Designing a minibinder against nitrogen regulatory protein P-II

The target is P-II, a signalling protein that helps regulate nitrogen metabolism. Its site combines an exposed strand edge, the neighbouring sheet face and a flanking helix, and offers both hydrophobic and charged side chains.

Target sequence: MKLYNVKLLTITCEILAQENIIEILKKHEITGYTTYEVDGNGARGLRGQGLKTEKNVKVEVIMREEKLQDIVEEISRTLFANYAIVLYVSDVGVLRPEKF

Starting binder, 74 residues: GPPRNVRIRLDVPLRDGRVVTFFLFVSLEAETEEERRAKVERLLALLRAMMVEVGASEETADRVVEEVRRRVLG

Predicted starting complex, target first:
């Protein structure tokens, strides 16, 4: 059985940034991703939303390494002026790399 | 003028010996110093949570957070 190395991009961001991140992923032909809400004890955003806990979203997406630089650069260029975003990249093995 | 946009790359050692690379993005543009500090603390809370989640010790996470705070806020 052979595993092929691809990258896992893990992003945590404010819930308001979620649609913009997904648009960037779709623009780069990424259609498979997992999203879910996470509880966080982060500071409020600039607009002061009045909630006792701030909601964040985690987006997990597997992609080939060659797509990674362009996606991270576009996220950085278009979203960080308005949102706090933390992401990291890790290596994962997959059985069917053609799906990514 | 003060720094406006922060891009930081961090190599974070995990308890199991792996090293994971984090990237942080935040704009420090704000109308008040209070707003700027709040943006930074929000970023640091996210960073800490993700470091612990991926497998960094709390000691490592706290140390990295303090280093980033110092770099960004002085």
């Amino acid at each position: 059985m052979k595993l092929y190395n691809v990258k896992l991009l893990t992003i945590t961001c404010e819930i308001l940034a979620q649609e913009n991140i997904i648009e960037i992923l779709k623009k780069h032909e990424i259609t498979g991703y997992t999203t879910y809400e996470v509880d966080g004890n982060g500071a409020r955003g600039l607009r002061g939303q009045g909630l006792k806990t701030e909601k964040n979203v985690k987006v997990e997406v597997i992609m080939r390494e060659e797509k990674l630089q362009d996606i991270v650069e576009e996220i950085s260029r278009t979203l960080f002026a308005n949102y706090a975003i933390v992401l990291y990249v890790s290596d994962v093995g997959v059985l069917r790399p053609e799906k990514f | 003028g003060p720094p406006r946009n922060v891009r930081i790359r961090l190599d974070v050692p995990l308890r199991d010996g792996r090293v994971v690379t984090f990237f942080l993005f935040v704009s420090l543009e704000a109308e008040t110093e209070e707003e700027r500090r709040a943006k930074v603390e929000r970023l640091l809370a996210l960073l800490r949570a993700m470091m612990v989640e991926v497998g960094a010790s709390e000691e490592t996470a706290d140390r990295v957070v303090e280093e980033v705070r110092r770099r960004v806020l002085g």

The binder's second strand pairs with the target strand running from I85 to V89, while its first helix lies across the sheet face. Every structure and binding outcome here comes from computation rather than measurement. Each mutant carries replacements in the binder and is compared with the parent sequence, the best design up to that point.

1. Problem: What do F23->Q and V26->L, both on the pairing strand, do to binding?

Solution: The predicted effect is negative. In the parent sequence, F23 makes a backbone hydrogen bond with target L87 and rests against it, while V26 only grazes target F80. The mutant has no reliable pose, so neither replacement can be singled out.

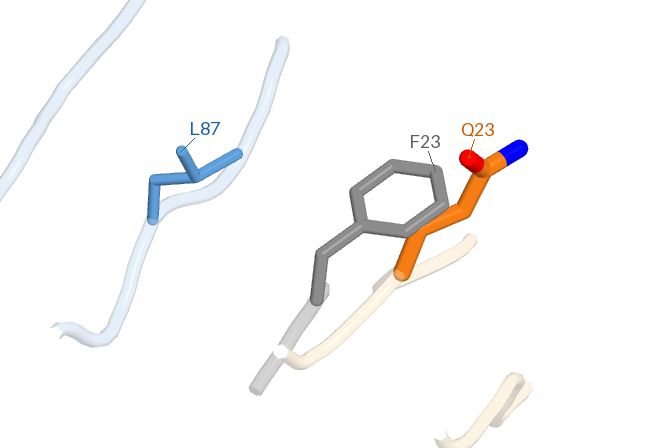
F23->Q overlaid on the parent pose near target L87, with the old side chain gray, the new one orange and target residues blue. Only one of the repeated predictions is pictured each time, with dashes for its possible hydrogen bonds; the text follows the consensus of the predictions, so the two can differ.

2. Problem: How does L46->K, in the first helix, fare?

Solution: This mutant is predicted to bind much more tightly and becomes the parent sequence. The leucine touches target T12, N56, A84 and V86. Lysine gives up A84 but adds C13 and a salt bridge to E14; elsewhere, binder F25 loses target F80. Lysine probably suits this spot because its hydrocarbon stem still packs while its charged tip reaches an acid.

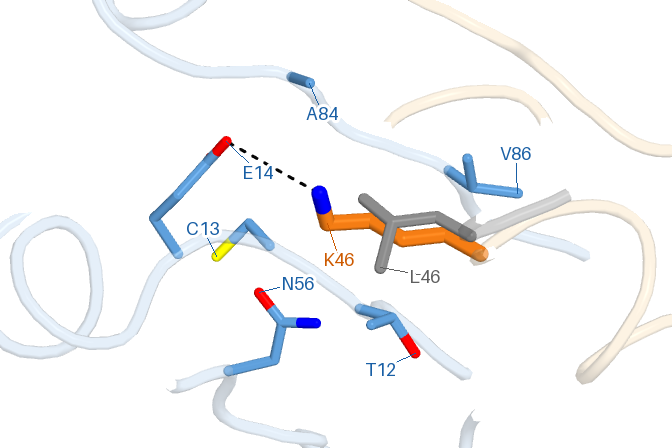
L46->K among target T12, C13, E14, N56, A84 and V86.

3. Problem: What follows from V26->A in the strand and V54->I in the helix?

Solution: The predicted effect is positive, and both are carried forward. Position 26 still touches target A84, position 54 still touches target Y88, and binder L43 loses target V86. The larger isoleucine may cover Y88 better, but the contacts do not explain the gain or assign it to either replacement.

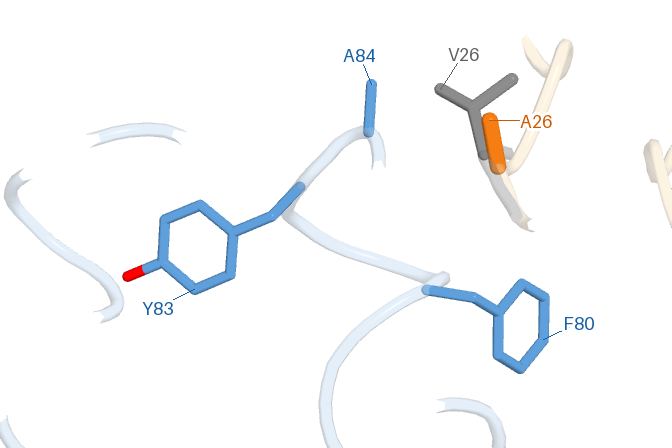
V26->A near target F80, Y83 and A84.

4. Problem: What happens with the helix replacements E53->T and I54->N?

Solution: Predicted binding is much weaker, and no dependable pose emerges. In the parent sequence, E53 forms a salt bridge with target K58 and I54 leans on target Y88. Threonine lacks the charge and asparagine is polar, so either could contribute.

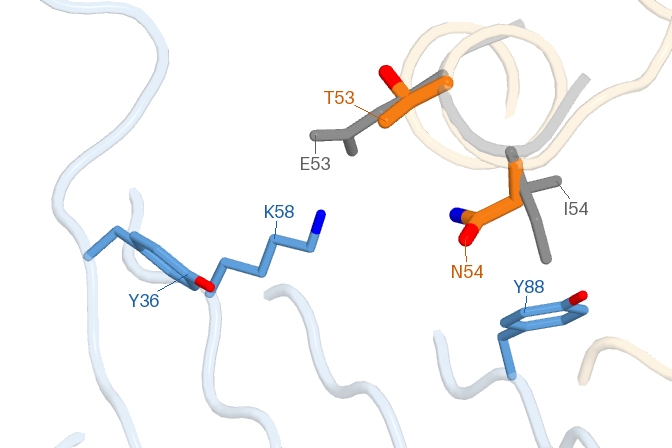
E53->T and I54->N near target Y36, K58 and Y88.

5. Problem: How do F25->L in the strand and I54->R in the helix compare with the parent sequence?

Solution: The mutant is predicted to bind more weakly. L25 keeps target S76 and I85, including the backbone bond, but misses V72. R54 stays on target Y88 and adds a hydrogen bond to S90. Binder S27 loses its packing on target F80, and binder K46 loses target V86. The new bond may not repay the thinner packing.

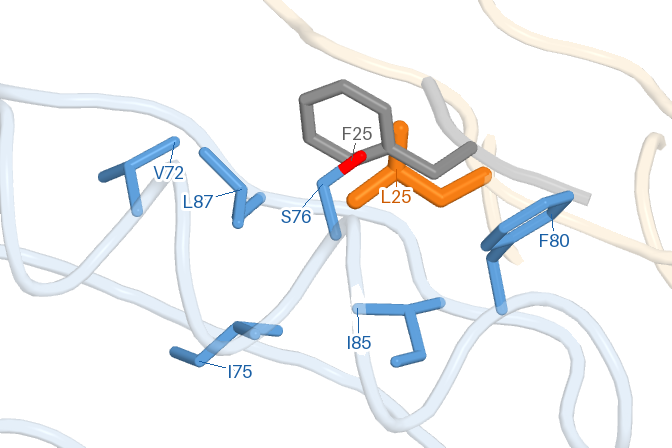
F25->L among target V72, I75, S76, F80, I85 and L87.

6. Problem: What comes of V20->Y and F23->L, both in the pairing strand?

Solution: Predicted binding is essentially unchanged, and the parent sequence stays. Y20 retains target Y88 and also reaches S90. L23 keeps both the backbone bond and the packing with target L87, suggesting that position 23 does not need a ring.

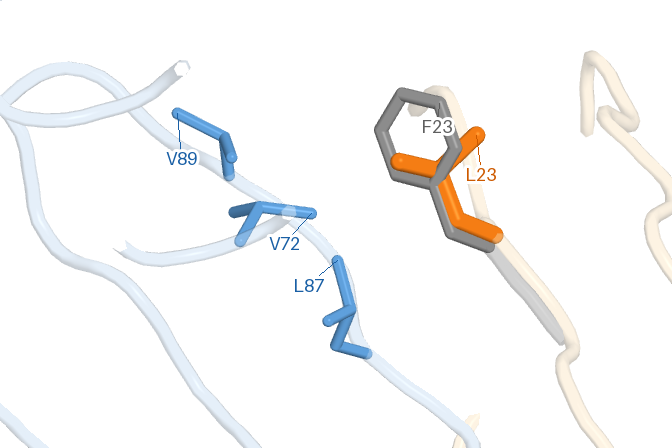
F23->L near target V72, L87 and V89.

7. Problem: What is the effect of R7->W in the first strand with S27->D in the second?

Solution: The predicted effect is strongly negative. Here either residue at position 7 merely brushes target S76. D27 keeps the backbone bond to target F80 and the contact with A81, but stops packing on F80. Binder F25 gains target F80 and L87, while binder L24 loses target V86. A charge beside nonpolar residues may be costly, though the tryptophan could also be responsible.

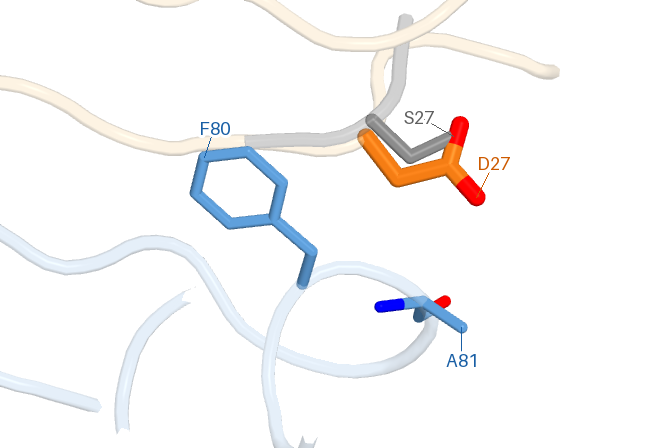
S27->D beside target F80 and A81.

8. Problem: How does the strand respond to F23->Q with A26->Y?

Solution: Tighter binding is predicted, and this mutant becomes the parent sequence. Q23 preserves the backbone bond and packing with target L87. Y26 adds target Y83 to the existing A84 contact. Binder F25 gains target L87, and binder K46 gains packing on target E14 and a hydrogen bond to N56. The tyrosine's wider reach is a plausible cause, though it is not tested alone. Glutamine's tolerance here casts suspicion on V26->L in mutant 1.

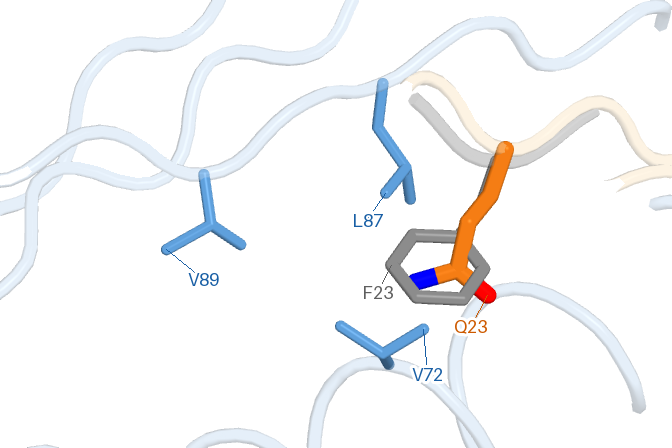
F23->Q near target V72, L87 and V89.

9. Problem: What do Y26->L in the strand and E53->D in the helix bring?

Solution: The mutant is predicted to bind far more weakly and has no trustworthy pose. Leucine removes the ring that lies on target Y83 and A84. Aspartate keeps the charge but may be too short to reach target K58. The two effects cannot be separated.

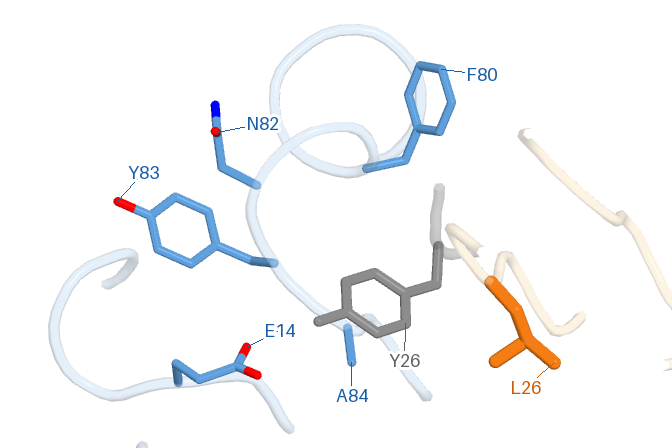
Y26->L overlaid on the parent pose near target E14, F80, N82, Y83 and A84.

10. Problem: What if E53->D is combined with F25->Y?

Solution: The predicted effect is sharply negative, with the binder's placement uncertain. Parent F25 nestles among target V72, S76, I85 and L87, a largely nonpolar hollow where a hydroxyl may fit poorly. The shorter acid opposite target K58 could equally be at fault.

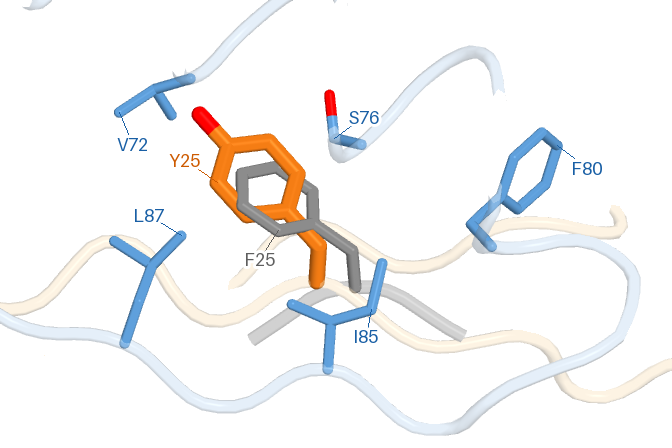
F25->Y overlaid on the parent pose among target V72, S76, F80, I85 and L87.

11. Problem: How do Q23->R in the strand and E53->V in the helix perform?

Solution: Much weaker binding is predicted, without a settled pose. Valine cannot form the salt bridge to target K58, and arginine puts a charge where glutamine packs on target L87. Either could matter.

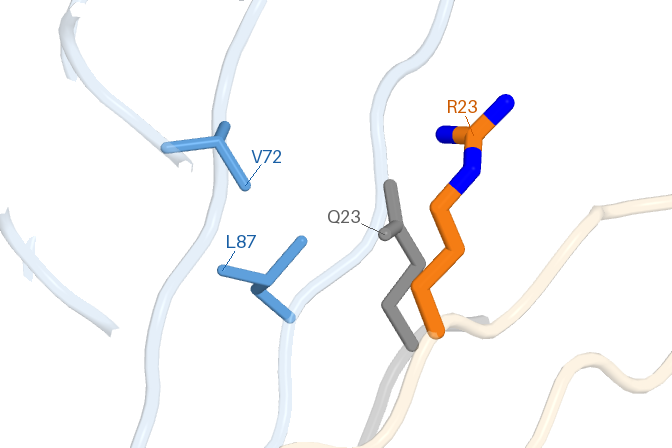
Q23->R overlaid on the parent pose near target V72 and L87.

12. Problem: What does the strand replacement F22->Y do alone?

Solution: Its predicted effect is strongly negative, and the pose becomes unreliable. F22 sits against target V86 and Y88. Tyrosine adds only a hydroxyl, which suggests a snug, nonpolar space with no hydrogen-bonding partner for it.

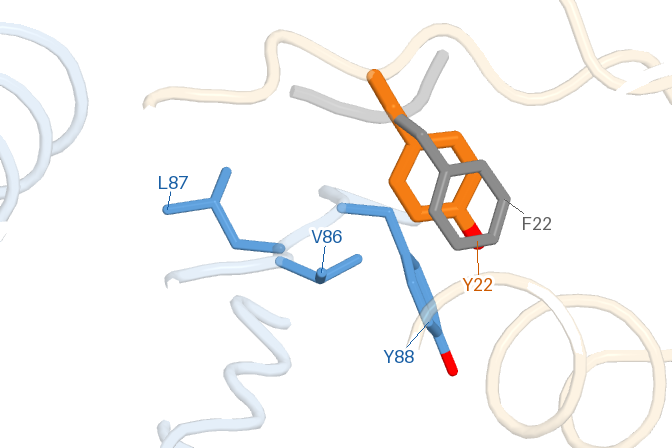
F22->Y near target V86, L87 and Y88.

13. Problem: What is the result of E53->P in the helix?

Solution: The mutant is predicted to bind much more weakly, with no convincing pose. Proline removes the acid facing target K58 and can also distort a helix. Every mutant lacking E53 fares badly, consistent with a need for glutamate's charge and reach.

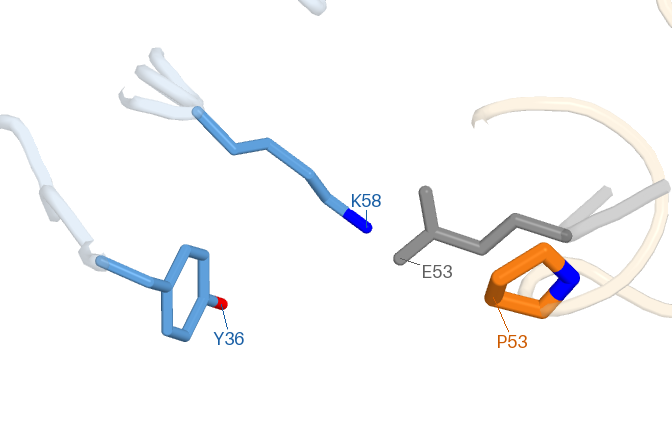
E53->P near target Y36 and K58.

14. Problem: How does S27->V affect the pairing strand?

Solution: The predicted effect is large and negative, and no firm pose is found. S27 makes a backbone bond with target F80 and tucks against F80 and A81. Since both valine and aspartate appear in poor mutants, limited room may matter more than charge.

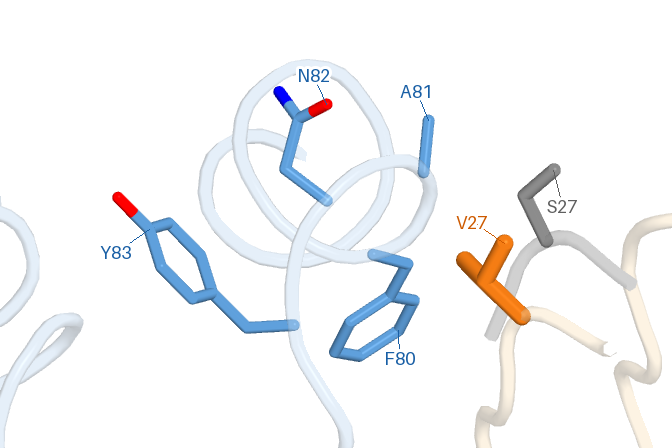
S27->V near target F80, A81, N82 and Y83.

15. Problem: What happens with Y26->R in the strand and L43->Y in the helix?

Solution: Predicted binding weakens greatly, leaving the pose in doubt. Both parent residues touch target A84, and Y26 also touches Y83. Losing the ring at 26 or crowding position 43 could account for it.

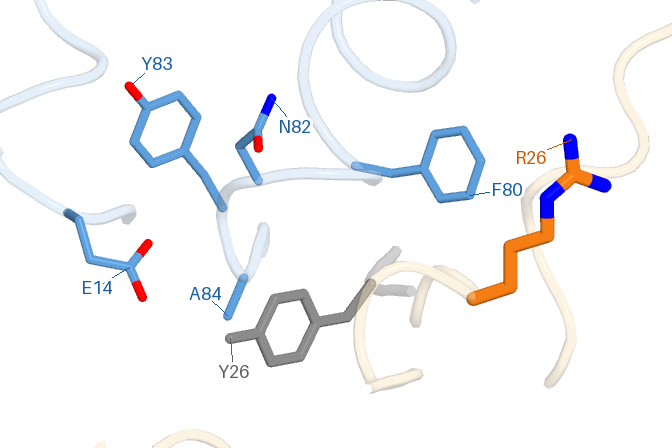
Y26->R overlaid on the parent pose near target E14, F80, N82, Y83 and A84.

16. Problem: What does R7->W do by itself?

Solution: This mutant is predicted to bind far more weakly and lacks a dependable pose. In this parent sequence, R7 forms a salt bridge with target E73, which tryptophan cannot. That bridge is absent from the parent of mutant 7, so tryptophan's bulk may also count.

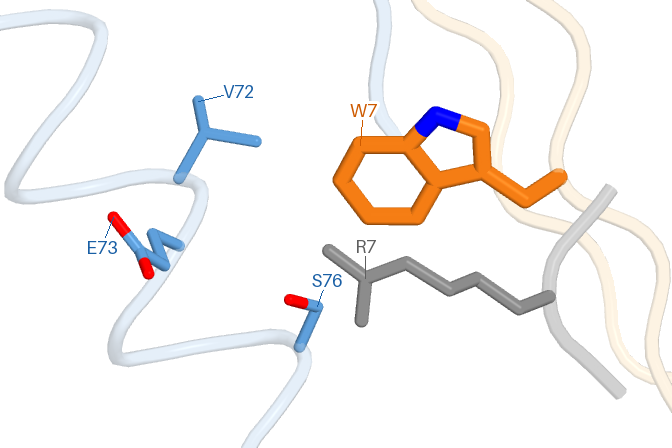
R7->W near target V72, E73 and S76.

17. Problem: What follows from A49->L in the helix?

Solution: The predicted effect is heavily negative, with no reliable pose. A49 has no consistent contact with the target, so the contacts offer no explanation. Leucine might crowd nearby target residues or disturb the binder itself.

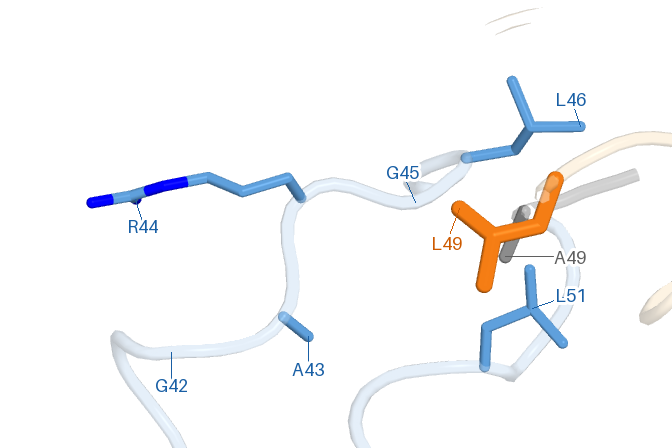
A49->L near target G42, A43, R44, G45, L46 and L51.

The best design overall is mutant 8, which differs from the start by F23->Q, V26->Y, L46->K and V54->I. It is predicted to bind much more tightly than the start, with a confidently modelled interface.

Final sequence: GPPRNVRIRLDVPLRDGRVVTFQLFYSLEAETEEERRAKVERLLAKLRAMMVEIGASEETADRVVEEVRRRVLG

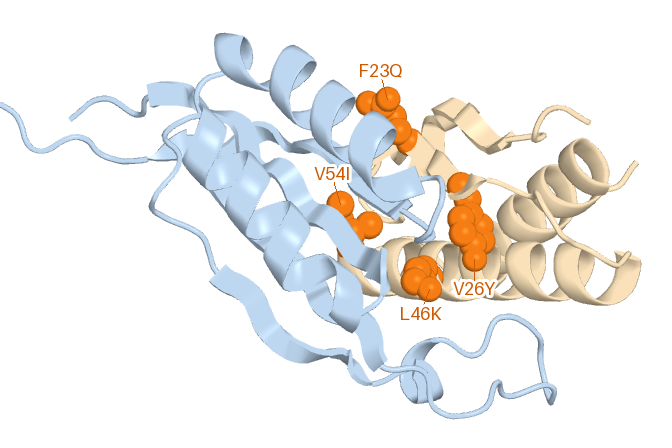
The final complex, with the target pale blue, the binder pale orange and side chains that differ from the start as orange spheres.

The predictions favor a binder strand that makes backbone bonds from positions 23, 25 and 27 to target L87, I85 and F80. Along it, they favor phenylalanine at 22 and 25, a small serine at 27 and, less certainly, tyrosine at 26 against target Y83. Position 23 accepts phenylalanine, leucine or glutamine.

On the sheet face, the modelled interface uses nonpolar binder residues, including M50 and I54, to cover target V86 and Y88. Three complementary charges surround this core: binder K46 with target E14, which gives the clearest predicted gain, binder E53 with target K58, and binder R7 with target E73.

The predictions argue against a hydroxyl on the ring at 22, bulkier residues at 27 or 49, tryptophan at 7 and giving up glutamate at 53. Evidence from paired replacements also cautions against leucine at 26, leucine or tyrosine at 25, and polar residues at 54.